A leucine exposed on a helix, with a glutamate about a turn away on either side, marked this site on the chromosome partitioning protein ParA from Gammaproteobacteria. The binder was an antibody Fv. Every structure and outcome here was computed, and none was measured in an experiment.

Target sequence: MPEQQLRAQLEALQQTLDDPEFDLSAEERRSLEELANNLEARLLVSEANEESVADPSLADGINLLVEDFAERYPTLSATLRNVVQTLSNMGI

Starting Fv: VH: QVQLVQSGAEVKKPGSSVKVSCKASGGDFVYQLIHWVRQAPGQGLEWIGRILPYANLLNYNQKFKGRATITADKSTSTAYMELSSLRSEDTAVYYCARLPSFYPRNRDYWGQGTLVTVSS VL: QIQLTQSPSSLSASVGDRVTITCSASSSVKSVYWYQQKPGKAPKAWIYYTNKLASGVPSRFSGSGSGTDYTLTISSLQPEDFATYYCQQEEGQPITFGGGTKVEIK

Structure prediction before any mutation:
């Protein structure tokens, strides 16, 4: 189920934000926190069987983060790539 | 840093309505669940309802259905709770809050509270 | 709706005492949250998801439980711990809180 996949991906992202081994700049931390908030909101709407509001820049923004973390944190980058795929599968 | 600032105390007569505001700053208002919780003098906490401004997604405690109206204004980052047909037992401090609900982003934020006194 | 019953409703204890507060749910929940509230102040989340201490909460606090039965324990009570503690569940709607446990100095 794509909602279950998105929930697992969101949990992994939030664990990264709390993990001191990730040396994130203030801008990087803010970008990931905003993404997590957006994904949580979209998950709540999907679980309530309501239509999400379209945000055509969401996938583009996530893909920038995928590139930004590709060398330093490849597992985080892969999680973010999977988020893009899961959102696509949900029609978002 | 998220901050929630509420409107000032109100004194109301039975049968009237009150509308409490909750202005958020320092956060991403659109994507945050805003809860309303009240506490009568010397009593415990009672959940009224919540709103997700992003999609205007509302949940109410059934006890308040028909009397409570929760709204949000995205342009001003302000949530509102209106309670109609006030009674003396509605005398309470009304809080807006972001409650911990999703792992691991569990940080709570509370408004300062708004005392609503209902007396004739 | 899920009712949360806290016990005791109040207690008096001395500095250094071990204090245990219970929260009993009317039906099974996955976890509870605990809040500390001091007079004239808004509540503050104290323990998240049954056993995770909020930032800045001293290690003398702990939480445990599962199903219907949950506890908050203070291993050695300090003067700053005198407050009212509330448990909360979100498994069912409405969200409900326990009636509170007031901890006072003896």
């Amino acid at each position: 189920m794509p909602e279950q996949q998105l929930r697992a991906q969101l949990e992994a992202l939030q664990q990264t934000l709390d993990d001191p081994e990730f040396d994130l700049s203030a801008e990087e931390r803010r970008s990931l926190e905003e993404l997590a908030n957006n994904l949580e909101a979209r998950l709540l709407v999907s679980e309530a069987n309501e239509e999400s509001v379209a945000d055509p820049s969401l996938a583009d923004g996530i893909n920038l983060l995928v590139e930004d973390f590709a060398e330093r944190y490849p597992t985080l980058s892969a999680t973010l790539r999977n988020v893009v795929q899961t959102l696509s599968n949900m029609g978002i | 840093q998220v901050q929630l600032v509420q409107s000032g105390a109100e004194v109301k007569k039975p049968g009237s309505s009150v509308k409490v505001s909750c202005k958020a700053s320092g956060g991403d208002f659109v994507y945050q669940l805003i809860h309303w919780v009240r506490q009568a003098p010397g009593q415990g906490l009672e959940w009224i309802g919540r709103i997700l401004p992003y999609a205007n997604l509302l949940n109410y405690n059934q006890k308040f259905k028909g009397r409570a109206t929760i709204t949000a204004d995205k342009s001003t980052s302000t949530a509102y709770m209106e309670l109609s047909s006030l009674r003396s037992e509605d005398t309470a401090v009304y809080y807006c809050a972001r409650l911990p609900s999703f792992y691991p982003r569990n940080r709570d934020y509370w408004g300062q509270g708004t005392l609503v006194t209902v007396s004739s | 709706q899920i009712q949360l019953t806290q016990s005791p409703s109040s207690l008096s204890a001395s500095v250094g005492d071990r204090v245990t507060i219970t929260c009993s749910a009317s039906s099974s929940v996955k976890s509870v949250y605990w809040y500390q509230q001091k007079p004239g102040k808004a509540p503050k989340a104290w323990i998240y998801y049954t056993n995770k201490l909020a930032s800045g909460v001293p290690s003398r606090f702990s939480g445990s439980g599962s199903g219907t039965d949950y506890t908050l324990t203070i291993s050695s009570l300090q003067p700053e711990d005198f407050a009212t503690y509330y448990c909360q569940q979100e498994e069912g709607q409405p969200i409900t809180f326990g009636g509170g446990t007031k901890v006072e100095i003896k």

Numbering ran sequentially along each chain, not by an antibody scheme. All binder positions discussed were heavy-chain residues; the light-chain sequence never changed. Initially, that target leucine, Leu44, lay against heavy-chain Leu33, Leu52 and Leu57. Each mutant was built from and compared with the incumbent, the best design so far.

Pro104Leu + Asn106Ile, in CDR-H3, was predicted to stabilize the complex and became the incumbent. Proline had grazed target Gln14 and Asp18, whereas leucine settled against Ala36, Asn37 and Glu40. Position 106 went from no steady contact to marginal ones. Heavy-chain Tyr103 also gained packing against target Arg7, Glu40 and Leu43, suggesting a better-seated loop.

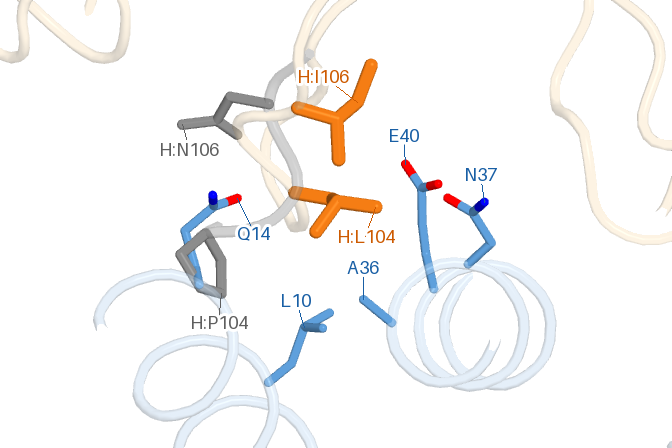
Pro104Leu + Asn106Ile near target Gln14, Ala36, Asn37 and Glu40, with old side chains gray (overlaid on the new pose), new ones orange and target residues blue. Here and below, any dashes link polar atoms that lie close in one sampled model; the text goes by what most predictions agree on, which may be fewer bonds.

Tyr54Gly + Tyr103Phe had a strongly negative predicted effect. In CDR-H2, Tyr54 had hydrogen-bonded to target Arg42 and Ser52 and covered Val45, while heavy-chain Tyr103 had hydrogen-bonded to target Arg7 and Glu47. Without the first side chain and the second's hydroxyl, the Fv could not be placed reliably.

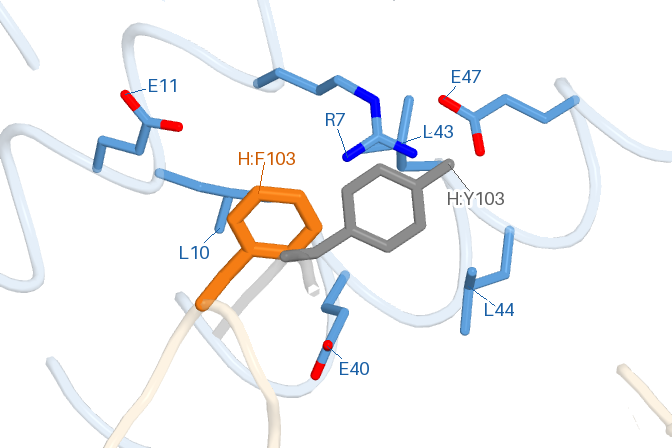
Tyr103Phe beside target Arg7, Glu40, Leu43, Leu44 and Glu47.

Gln32Tyr + Leu104Phe was predicted to be harmful. Position 32 in CDR-H1, previously without a steady partner, merely brushed target Asn37. Phe104 kept leucine's contact with target Ala36 but lost Asn37 and Glu40, so the ring may have fitted this surface poorly.

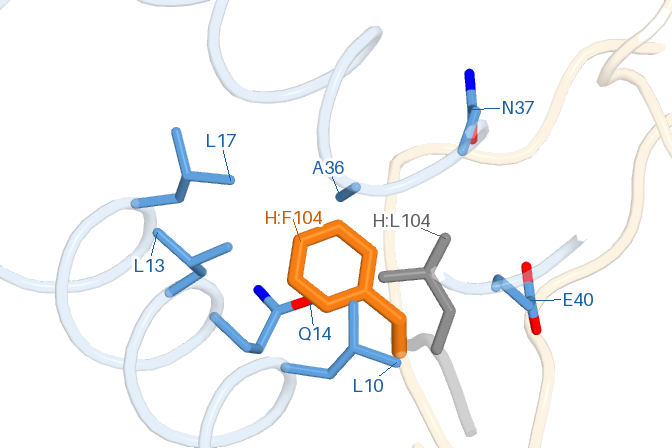
Leu104Phe among target Gln14, Ala36, Asn37 and Glu40.

The CDR-H1 pair Tyr31Leu + Leu33Phe was predicted to destabilize the complex severely. Tyr31 had rested on target Asn37, Asn38 and Ala41, hydrogen-bonding to Asn38, and heavy-chain Leu33 had met target Leu44. No dependable pose emerged, leaving a lost hydrogen bond and crowding as conjectures.

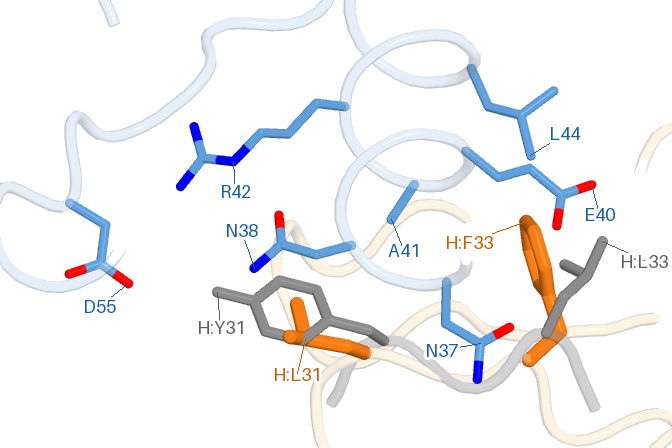
Tyr31Leu + Leu33Phe near target Asn37, Asn38, Ala41 and Leu44.

For Leu57Asp + Arg98His, the predicted effect was negative. Leu57 in CDR-H2 had covered target Leu44 and Ala48; aspartate instead sat near Glu50, where like charges probably repelled. In CDR-H3, His98 lost arginine's faint touch on target Asn37. The pose shifted, and heavy-chain Tyr103 shed much of its packing.

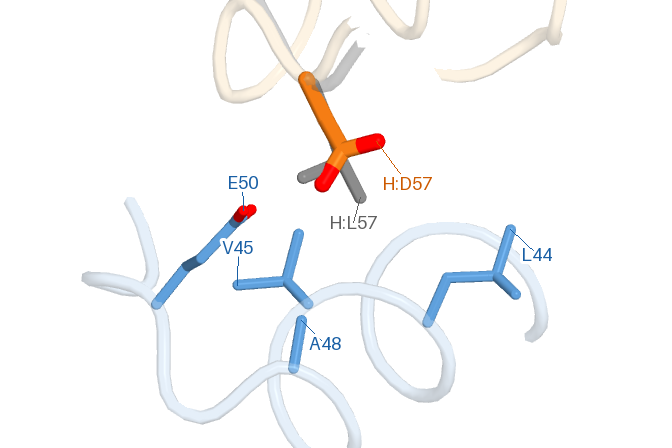
Leu57Asp with target Leu44, Val45, Ala48 and Glu50.

Tyr103Phe + Arg105Pro was predicted to destabilize the complex. Lacking a hydroxyl, Phe103 gave up the hydrogen bonds to target Arg7 and Glu47 and lay against Arg7, Leu10 and Glu11. Proline still touched target Gln14 but could not reproduce arginine's salt bridges to Glu11 and Asp18. Either loss could have mattered.

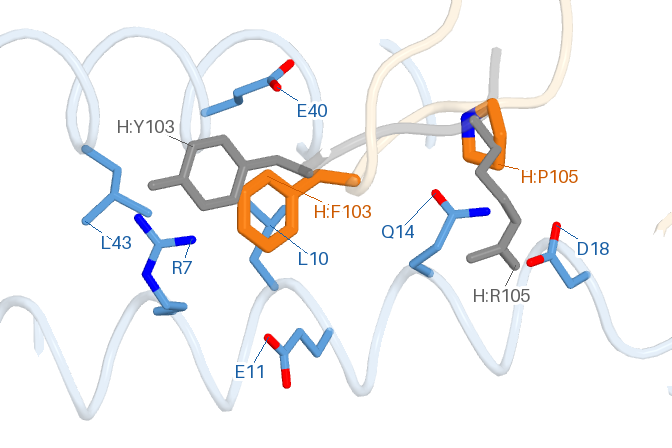
Tyr103Phe + Arg105Pro near target Arg7, Glu11, Gln14 and Asp18, with the old binder overlaid on the new pose.

Tyr54Leu + Ile106Arg was predicted to be helpful, and both replacements were carried forward. Leu54 gave up tyrosine's hydrogen bonds but fitted against target Ala41, Arg42 and Val45. Heavy-chain Arg106 hydrogen-bonded to target Asn37, which isoleucine had only skimmed. Compact nonpolar packing and a longer polar reach were both plausible contributors.

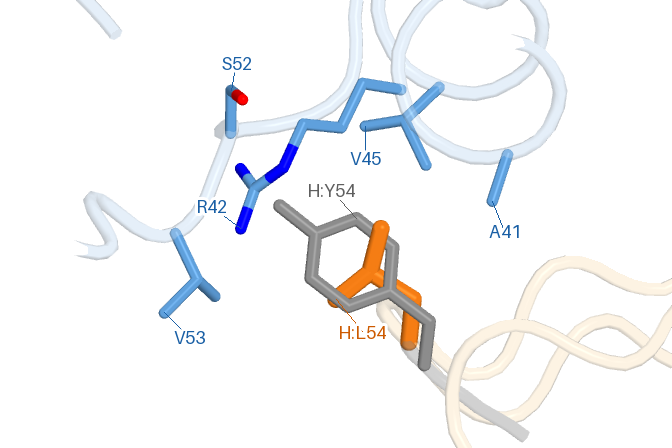
Tyr54Leu beside target Ala41, Arg42, Val45 and Ser52.

The predicted effect of Leu54Trp + Leu104Asn was negative. Tryptophan reached the same target residues as leucine despite its bulk. Asn104 traded packing on target Ala36 and Glu40 for a hydrogen bond to Glu40, perhaps poor compensation for taking a polar group out of water.

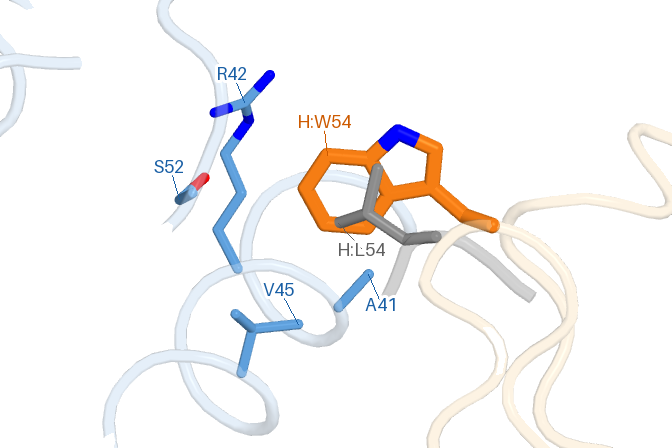
Leu54Trp beside target Ala41, Arg42 and Val45.

Leu54Gly alone was predicted to be very harmful. Contact with target Ala41, Arg42 and Val45 vanished, and neighboring heavy-chain Ala55 also left Val45. This single replacement argued that the patch needed a side chain over it, although glycine's flexibility might have added to the cost.

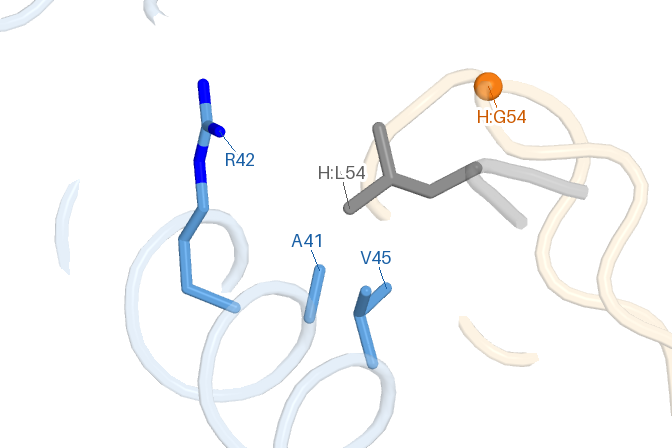
Leu54Gly with target Ala41, Arg42 and Val45.

Leu54Gly + Arg106Tyr was predicted to destabilize the complex greatly. It removed the same leucine along with the arginine that had bonded to target Asn37. The pose was too uncertain to interpret, and the glycine could have sufficed to explain the result.

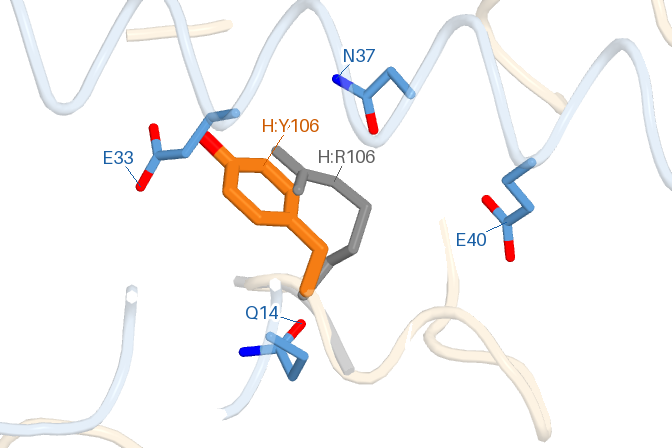
Arg106Tyr, overlaid on the earlier design's pose, near target Gln14, Glu33, Asn37 and Glu40.

Phe102Lys, in CDR-H3, had a strongly positive predicted effect and became the incumbent. The phenylalanine by then had no steady partner, whereas lysine formed a salt bridge with target Glu47, plausibly putting an idle position to use on an acidic surface. Heavy-chain Tyr103 lost its bond to that glutamate but gained a backbone hydrogen bond to target Gln14. Heavy-chain Arg105 regained target Glu11, and the backbone of heavy-chain Asp28 bonded to target Glu34.

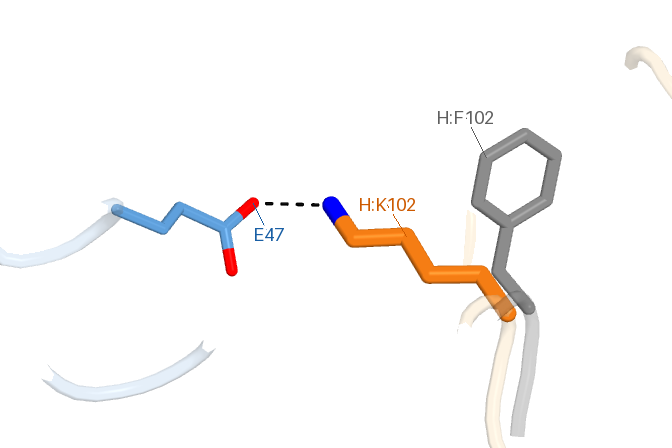
Phe102Lys beside target Glu47.

Ser101His + Arg106Tyr was predicted to be highly harmful. Histidine, like serine, hydrogen-bonded to target Glu40. Tyrosine bonded to target Asn37 and Glu40 but could not replace arginine's salt bridge with the latter. The bridge from heavy-chain Lys102 to target Glu47 also disappeared, pointing to lost charge pairing as a likely cause.

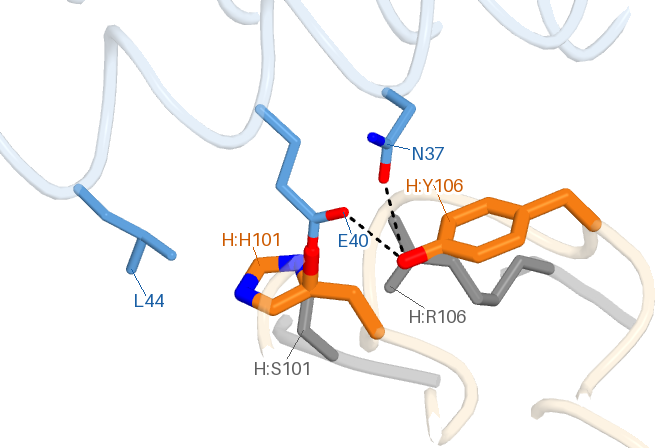
Ser101His + Arg106Tyr with target Asn37, Glu40 and Leu44.

With Arg50Ser + Ser101Gln, the predicted effect was negative. Position 50 in CDR-H2 lost a glancing contact with target Leu44, and heavy-chain Gln101 leaned on target Glu40 without serine's hydrogen bond. Heavy-chain Lys102 again lost its salt bridge, hinting that larger residues at 101 disturbed the loop.

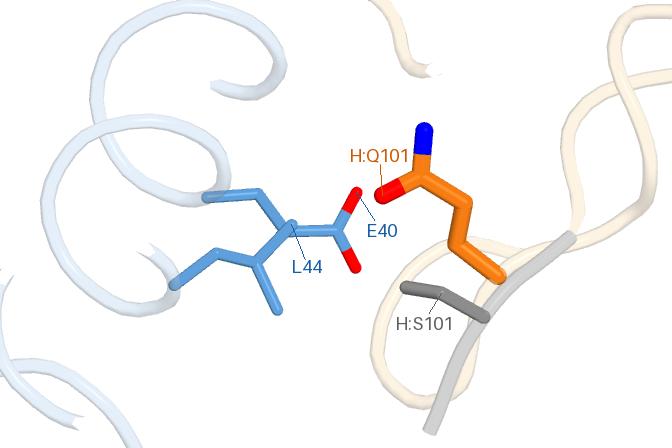
Ser101Gln near target Glu40 and Leu44.

Tyr31Pro + Arg105Thr was predicted to destabilize the complex sharply. Proline touched target Asn38 and made a backbone bond to Asn37, but forfeited tyrosine's hydrogen bonds to Asn38 and Asp55. Threonine scarcely reached target Gln14 and lost the bridges to Glu11 and Asp18. Heavy-chain Arg106 also lost its polar links, so the damage apparently spread.

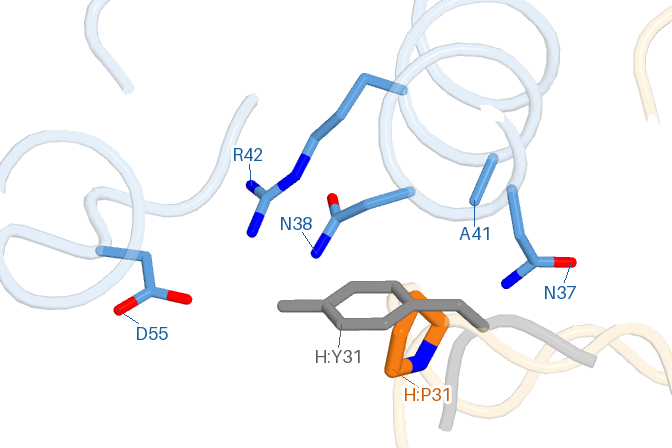
Tyr31Pro among target Asn37, Asn38, Ala41 and Asp55.

Leu104Ile was predicted to be harmful. Isoleucine retained target Gln14, Ala36 and Glu40 and added Leu10, while heavy-chain Tyr103 exchanged target Leu44 for Glu40 and Glu47. These contacts did not readily explain the decline.

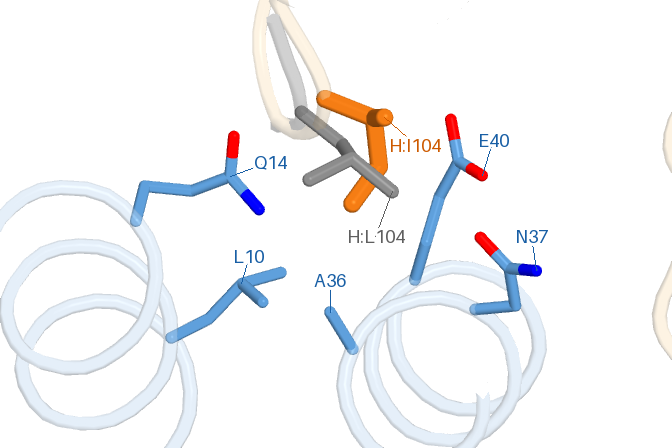
Leu104Ile near target Leu10, Gln14, Ala36 and Glu40.

The best design overall, predicted to be far better than the start, carried heavy-chain Tyr54Leu + Phe102Lys + Pro104Leu + Asn106Arg.

Final Fv: VH: QVQLVQSGAEVKKPGSSVKVSCKASGGDFVYQLIHWVRQAPGQGLEWIGRILPLANLLNYNQKFKGRATITADKSTSTAYMELSSLRSEDTAVYYCARLPSKYLRRRDYWGQGTLVTVSS VL: QIQLTQSPSSLSASVGDRVTITCSASSSVKSVYWYQQKPGKAPKAWIYYTNKLASGVPSRFSGSGSGTDYTLTISSLQPEDFATYYCQQEEGQPITFGGGTKVEIK

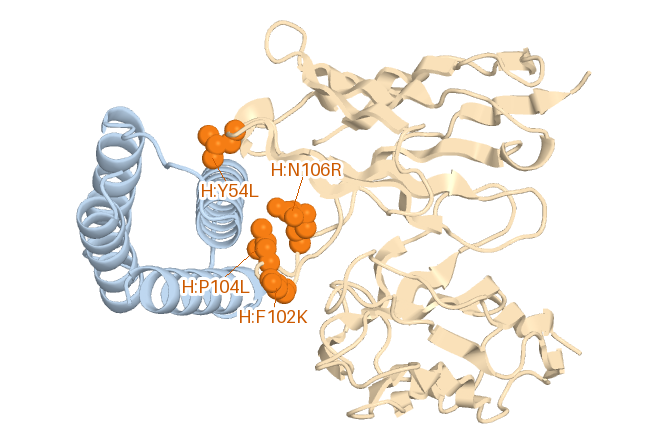
The whole final complex, with the target pale blue, the binder pale orange and side chains that differ from the start as orange spheres.

The predictions favored a binder that covered the target's nonpolar patch and paired with its acidic residues. Heavy-chain leucines at 33, 52, 54 and 57 covered target Ala41, Leu44, Val45 and Ala48, and another at 104 met Ala36. Tyrosines at heavy-chain 31 and 103 combined packing with hydrogen bonding. Positive side chains at heavy-chain 102, 105 and 106 paired respectively with target Glu47, with Glu11 and Asp18, and with Glu40, which also accepted a bond from the small heavy-chain Ser101.

The clearest things to avoid were glycine at heavy-chain 54 and isoleucine at 104. Less certainly, because the replacements came in pairs, the predictions disfavored an acid at 57, bulk at 101, an aromatic or polar residue at 104, and removal of those tyrosines or arginines.